Substitutions in a minibinder against the cupin fold metalloprotein WbuC

The target was the cupin fold metalloprotein WbuC, a cupin domain-containing protein from Enterobacteriaceae.

Target sequence: MTFKLLDFNLNNELKANAKKNERLRYHLNLHGSYNESVQRIIISLMRGTYIPPHYHEFKYQWEYFNVISGNICVIIFDQNGTVIEKFKLGQNTGAYGVEFSSNTIHTILCESEHSIILELKEGPFIPSKAKVIPSWAPDEQYCTYSRAEIVSVLEKIKPGQNLPEALLEQEL

Starting binder sequence: NDLGLSDEELQALIAAKKIQLASYQATAEAYVKQVKESSDVVLRVYLRAEIEILIQLIKEIEKFLLEYDPEFRPKNIPNL

Predicted starting complex, target first:
């Protein structure tokens, strides 16, 4: 096979896969193995997905995101869960991509109904060393807040505000 | 292996870790349910702190199993 076309039929399939996924997102690996030097991932996101804030432990684990369709919001945190930066990527935002150092704590929100992102990262991918979720970040499986509650807080949070505190304030 | 264990010792450790994992997961699930069902703010704060500890213990065991048990598949693969 000399090429693989990424087209609108694929995008429709990726949307359907994200919709039926309990996490409201889906990853398509374009690389054939975890050992490839360049890991290429297409990420399909439905609005309402919750990606826990995370960073990467090893220096080679930089990440690059490029918005293929839709709109996302990027949120960067300090070690205590206080928002440092919050900005938008995609159509009509003036920005289309971002690159993170490995130690940058970040998450993304899907702001359109559906978004597609290209992620590039340096291999190898090692599942036991893939990412670190700070203790203050709501766990995706063992969380006392609903996904909707967490996403609502993240949509409203501004630089200088602390995520754990904002979640607690919402409850009261 | 890099732990200096025989194959038999490693399999026993893997089995022990799986039992521990199931126990921590069940406790975390029970505590999450209690928080959702309780209006006692003091109890909810206490249980959330306990859940956070359990999550770290679960994550440490999952990292071990991902490294040493080639058949282990966590519910949420880290790249997904």

All structures and outcomes described here were computed, and none was measured in an experiment.

Variant 1 changed binder Arg48 to Glu and Leu66 to Tyr, both in helix 2. With this pair included, the binder was predicted to underperform the starting design. Arg48 had hydrogen-bonded to target Thr144 and formed a salt bridge with target Glu171, while Leu66 had rested against target Pro127 and Ser128. The variant could not be placed reliably on the target. Charge repulsion at 48 or extra bulk at 66 could have been responsible. The starting sequence remained the working design.

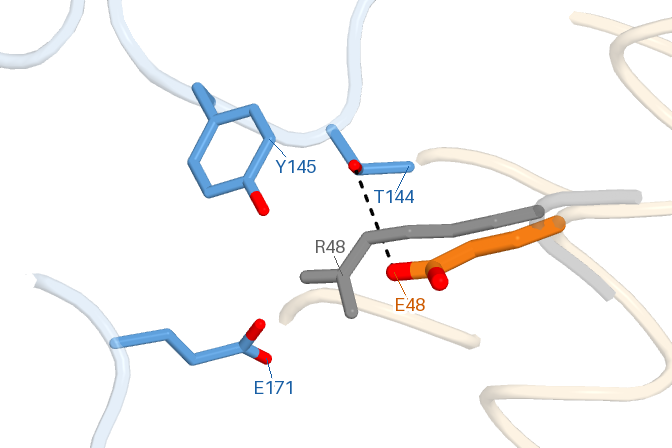
Binder Arg48 to Glu beside target Thr144, Tyr145 and Glu171, with the old side chain gray, the new one orange and target residues blue. Only one of the repeated predictions is pictured each time, with dashes for its possible hydrogen bonds; a bond that most other predictions lack is treated as absent in the text.

Variant 2 changed Glu29 to Ser in helix 1. Its predicted affinity showed no real departure from the working design. Glu29 had packed against target Tyr142, which the shorter serine only grazed, suggesting that this particular contact contributed little. The substitution was not kept.

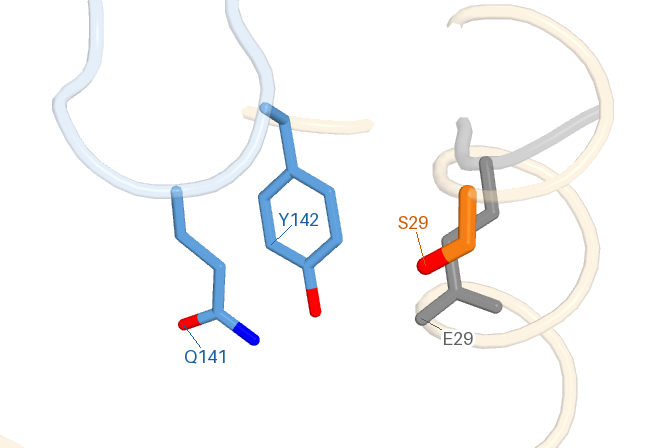
Binder Glu29 to Ser, with target Gln141 and Tyr142.

Variant 3 changed Ile55 to His in helix 2. After this substitution, the computed affinity was far lower. Ile55 had lain against target Asp139 and Tyr142, and with histidine no dependable binding arrangement emerged. A polar ring was probably a poor replacement for a branched hydrocarbon against this target loop. Ile55 stayed.

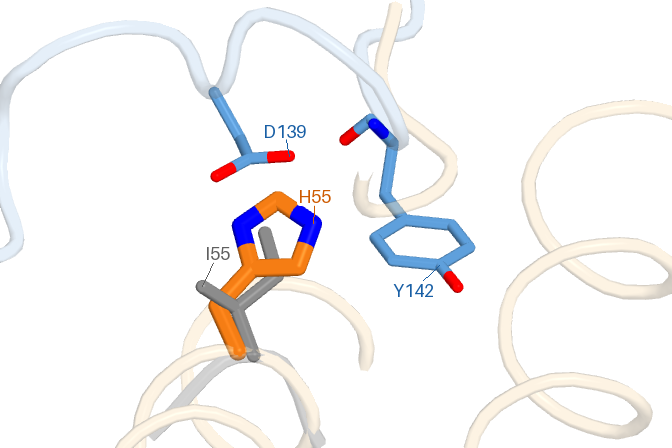
Binder Ile55 to His, laid onto the earlier design's pose, with target Asp139 and Tyr142.

Variant 4 changed Leu80 to Ser at the end of the binder's C-terminal loop. Once serine was in place, the binder was predicted to bind more tightly. Leucine had only brushed target His27, whereas serine settled against target Phe125. A small polar residue may have let the tail sit more comfortably. This variant became the working design.

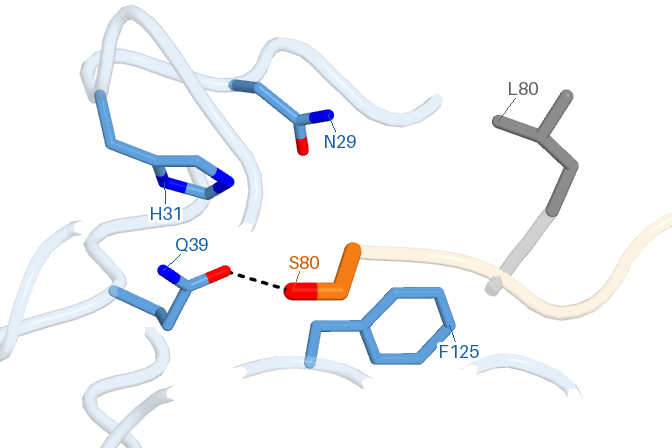
Binder Leu80 to Ser, with the old binder laid onto the new pose near target Asn29, His31, Gln39 and Phe125.

Variant 5 changed Arg44 to Gln and Leu66 to Ile, both in helix 2. In the model, the pair appeared to leave the binder far worse at binding. Arg44 had formed a salt bridge with target Glu171, and Leu66 had contacted target Pro127 and Ser128. The variant's placement was uncertain. Glutamine removed a charge and isoleucine moved a branch closer to the backbone, but their effects could not be separated. Both were dropped.

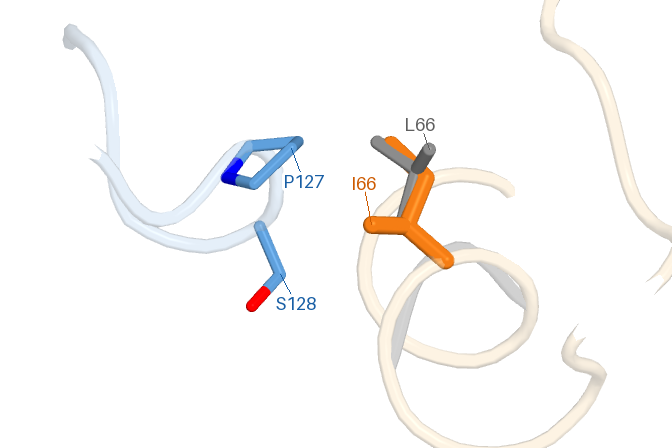
Binder Leu66 to Ile, laid onto the earlier design's pose, with target Pro127 and Ser128.

Variant 6 changed Arg44 to Glu alone. As long as it carried this substitution, the binder was expected to fall far short of the working design. An acid now replaced the arginine that had paired with target Glu171, and no convincing complex was obtained. Together with variant 5, this suggested that position 44 needed its positive charge. Arg44 was retained.

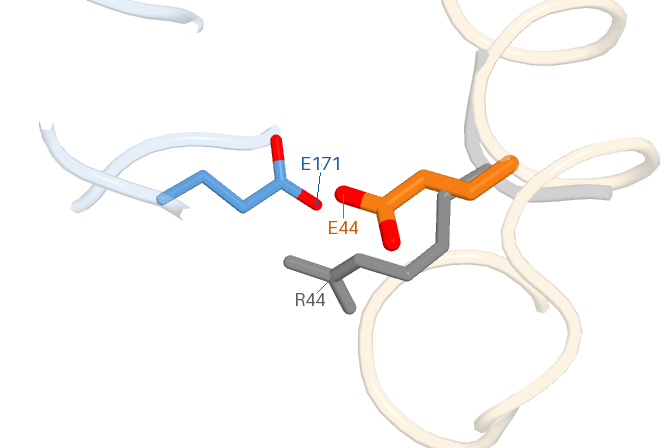
Binder Arg44 to Glu, laid onto the earlier design's pose, with target Glu171.

Variant 7 changed Val32 to Tyr in helix 1 and Lys59 to Met in helix 2. The affinity prediction was a steep decline from the working design. Val32 had packed against target Tyr142 and Thr144, and Lys59 had made a salt bridge with target Asp139. The new side chains could not be located with confidence. Crowding by tyrosine and loss of the lysine's charge were both plausible causes. Neither substitution was kept.

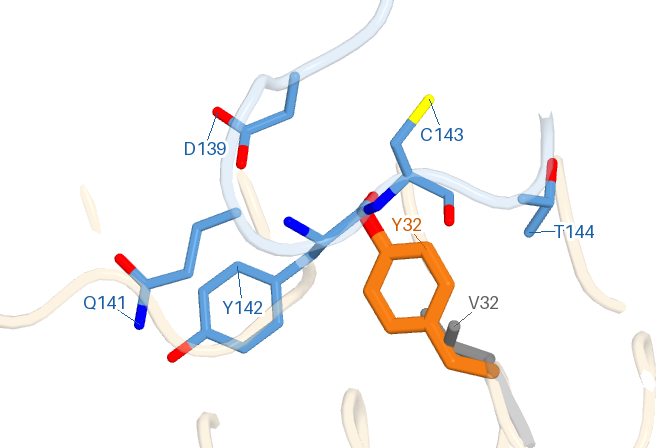
Binder Val32 to Tyr, laid onto the earlier design's pose, with target Asp139, Gln141, Tyr142, Cys143 and Thr144.

Variant 8 changed Ile55 to Phe. Afterward, the modelled affinity was much lower. Isoleucine's packing against target Asp139 and Tyr142 gave way to an uncertain pose. Since nonpolar phenylalanine and polar histidine both fared badly, ring size or shape seemed a likelier problem than polarity alone. The working design was unchanged.

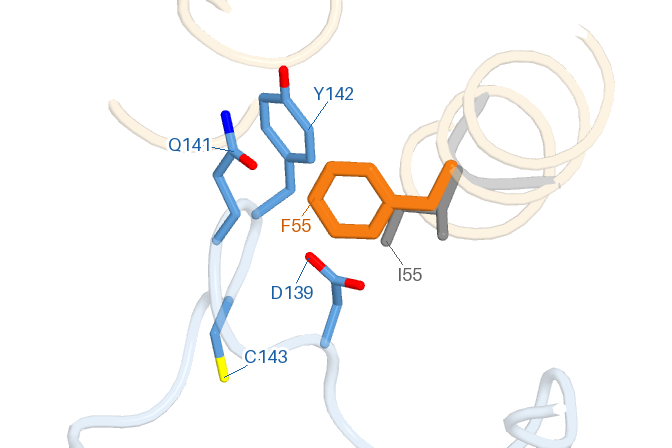
Binder Ile55 to Phe, laid onto the earlier design's pose, with target Asp139, Gln141, Tyr142 and Cys143.

Variant 9 changed Arg48 to Glu by itself. Once this was introduced, the binder was predicted to bind far more loosely. Arg48 had packed against target Thr144 and Tyr145, hydrogen-bonded to the threonine and paired with target Glu171. With glutamate, no trustworthy pose was found. As at position 44, an acid facing target Glu171 probably turned attraction into repulsion. The variant was set aside.

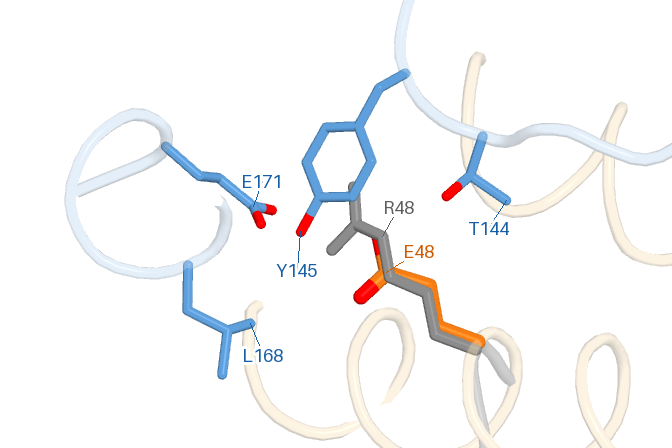
Binder Arg48 to Glu, laid onto the earlier design's pose, with target Thr144, Tyr145, Leu168 and Glu171.

Variant 10 changed Glu52 to Gln in helix 2 and Ile77 to Pro in the terminal loop. In the model, these appeared to leave the binder better at binding. Glu52 had scarcely reached target Ser135, but Gln52 hydrogen-bonded to its backbone, and an amide can donate such a bond where a carboxylate cannot. Neither residue at 77 held a steady target contact, though binder Asn79 gained a hydrogen bond to target Tyr34, perhaps because proline stiffened the tail. Either substitution could have supplied the gain, and both entered the working design.

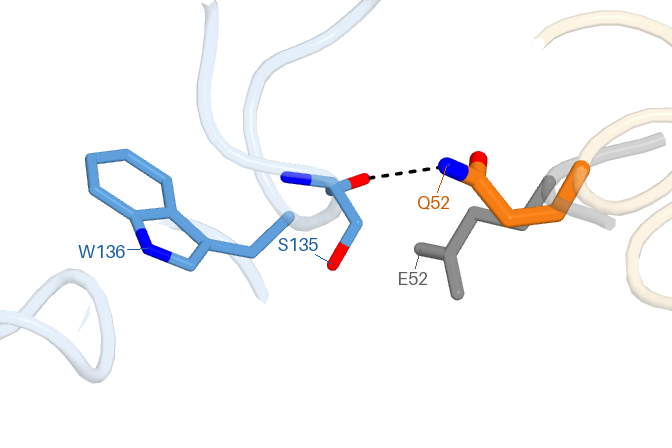
Binder Glu52 to Gln, with target Ser135 and Trp136.

Variant 11 changed Arg48 to Leu and Ile55 to Met. With both included, the binder was predicted to underperform the working design by a wide margin. Leu48 only skimmed target Thr144, giving up the hydrogen bond there, the packing against target Tyr145 and the salt bridge to target Glu171. Met55 still lay against target Asp139 and Tyr142. The hydrogen bonds from binder Gln52 and Asn79 also vanished. The contacts pointed toward position 48, but a cost from methionine could not be excluded. Both were discarded.

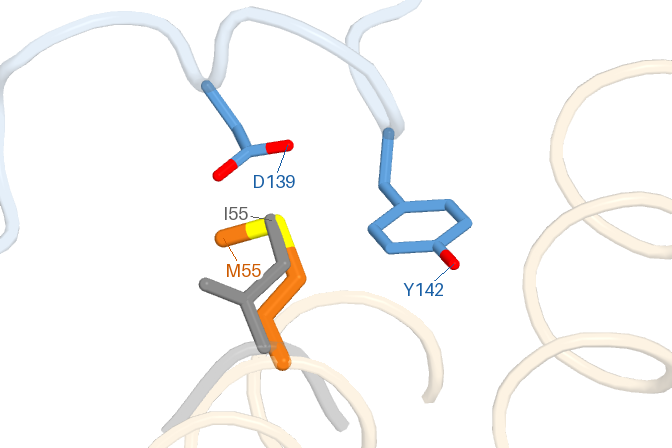
Binder Ile55 to Met, with target Asp139 and Tyr142.

Variant 12 paired Arg48 to Leu with Asn76 to Gln in the terminal loop. Computed affinity showed a decline from the working design. Leu48 again kept only a glancing contact with target Thr144. Asn76 had rested on target Arg23, while the longer Gln76 hydrogen-bonded to target Arg23 and Gln141 and packed against target Glu140. Binder Gln52 and Asn79 lost their hydrogen bonds, and binder Pro78 left target Ala130. The new bonds apparently did not cover these losses, and the pair was not kept.

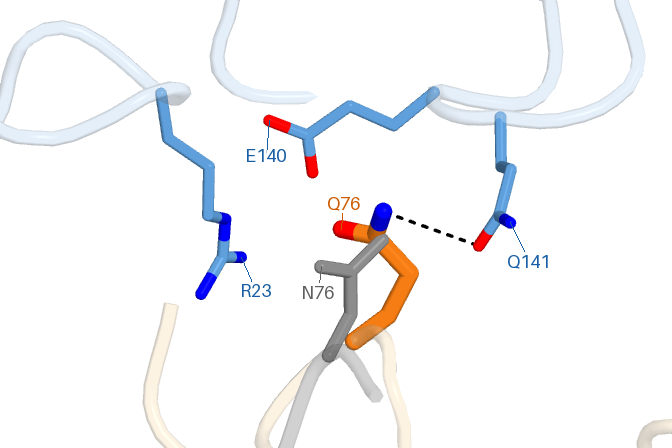
Binder Asn76 to Gln, with target Arg23, Glu140 and Gln141.

Variant 13 changed Glu29 to Ile and Ser80 to Asp. After these substitutions, the predicted affinity was about the same. Ile29 packed against target Tyr142 as glutamate had. Ser80, in this comparison, had hydrogen-bonded to target Arg23, whereas Asp80 made only faint contact with target His27, Lys121 and Lys131. Binder Pro78 lost its packing against target Ala130, and binder Asn79 its bond to target Tyr34. The contacts did not explain why the outcome held level. Glu29 and Ser80 stayed.

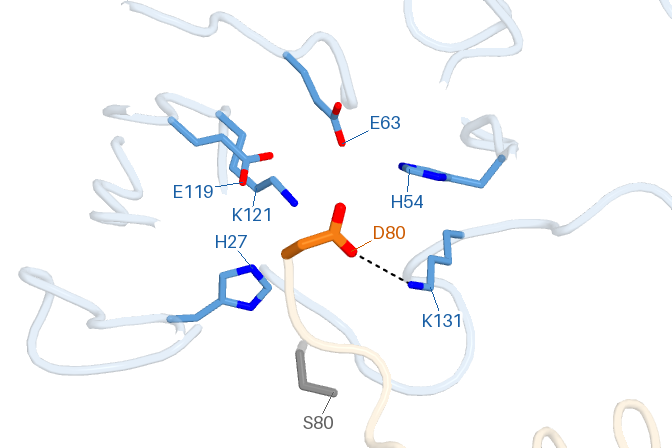
Binder Ser80 to Asp, with the old binder laid onto the new pose near target residues including His27, Lys121 and Lys131.

Variant 14 changed Arg48 to Lys and Lys59 to Arg. Once both were made, the binder was predicted to hold the target more tightly. Lys48 preserved the salt bridge to target Glu171 and packing against target Thr144, though not the hydrogen bond or the contact with target Tyr145. Lys59 had only grazed target Ile133 and Asp139 in this working design, but Arg59 formed a salt bridge with that aspartate and a hydrogen bond to target Gln141. Binder Asn76 also gained contact with target Gln141, while binder Lys63 lost contact with target Ser128. Arginine's longer reach at 59 was a plausible source of the gain, although it was not tested alone. Both substitutions were carried forward.

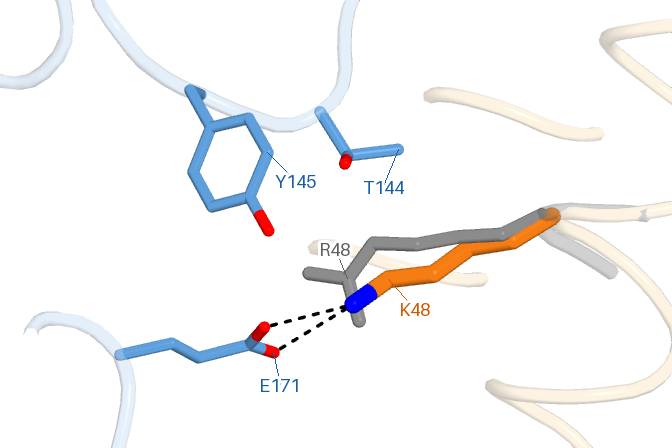
Binder Arg48 to Lys, with target Thr144, Tyr145 and Glu171.

Variant 15 changed Ile55 to Phe and Ser80 to Tyr. In the model, they appeared to leave the binder much worse at binding. Phe55 still contacted target Asp139 and Tyr142. Ser80 had lightly touched target His27, and Tyr80 merely brushed target Arg25, His27, Glu63 and Glu119. Binder Arg59 gained packing against target Ile133, but its bond to target Gln141 was lost, as was the packing of binder Asn76 and Pro78 against target Gln141 and Ala130, respectively. A ring at 55 may have displaced its neighbors, consistent with variant 8, though tyrosine could have contributed. Neither was kept.

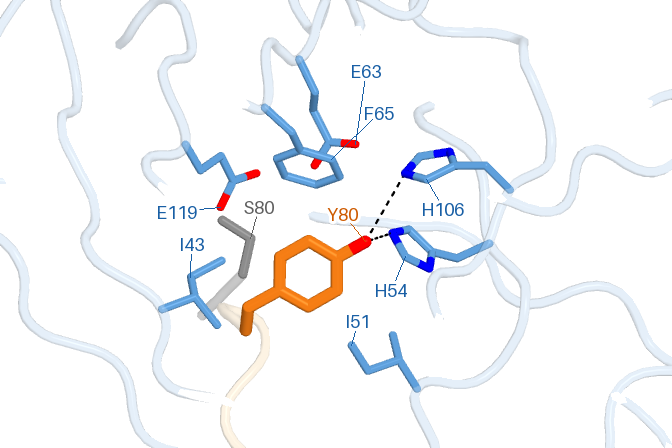
Binder Ser80 to Tyr, with target residues including His54, Glu63, His106 and Glu119.

The best design overall was variant 14, which was predicted to bind far better than the start and had a confidently modelled interface. It carried Arg48 to Lys, Glu52 to Gln, Lys59 to Arg, Ile77 to Pro and Leu80 to Ser.

Final binder sequence: NDLGLSDEELQALIAAKKIQLASYQATAEAYVKQVKESSDVVLRVYLKAEIQILIQLIREIEKFLLEYDPEFRPKNPPNS

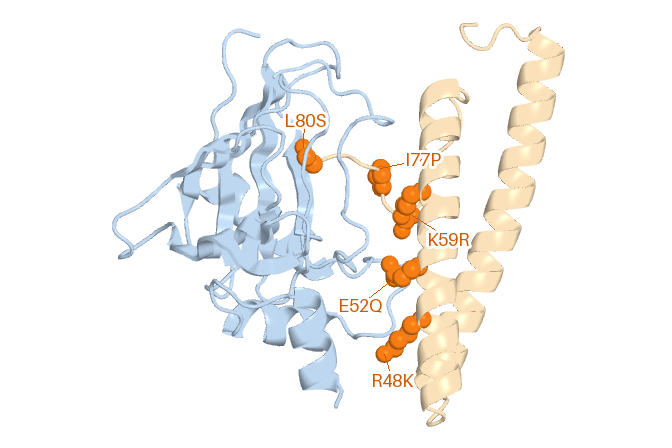
The whole final complex, with the target pale blue, the binder pale orange and side chains that differ from the start as orange spheres.

The predictions favored a binder that surrounded target Tyr142 with Gln25, Ala28, Glu29, Val32, Ile55 and Ile58, and covered target Thr144 with Val35, Lys36 and Lys48. Branched aliphatic side chains suited position 55 and probably 32, while 29 was tolerant. Positive charges were favored opposite the target's acids: arginine at 44 and lysine or arginine at 48 for Glu171, and probably arginine at 59 for Asp139.

Further along, the favored design kept Leu66 against target Pro127 and Ser128, and laid Asn76, Pro78 and Asn79 across a target surface including Arg23, Tyr34, Phe125 and Ala130. Serine was preferred to leucine at 80, though its contacts varied, and Gln52 and Pro77 were favored as a pair. The predictions disfavored acids at 44 or 48 and rings at 55 and, on the weaker evidence of paired substitutions, neutral residues at 44, 48 or 59 and extra bulk at 32.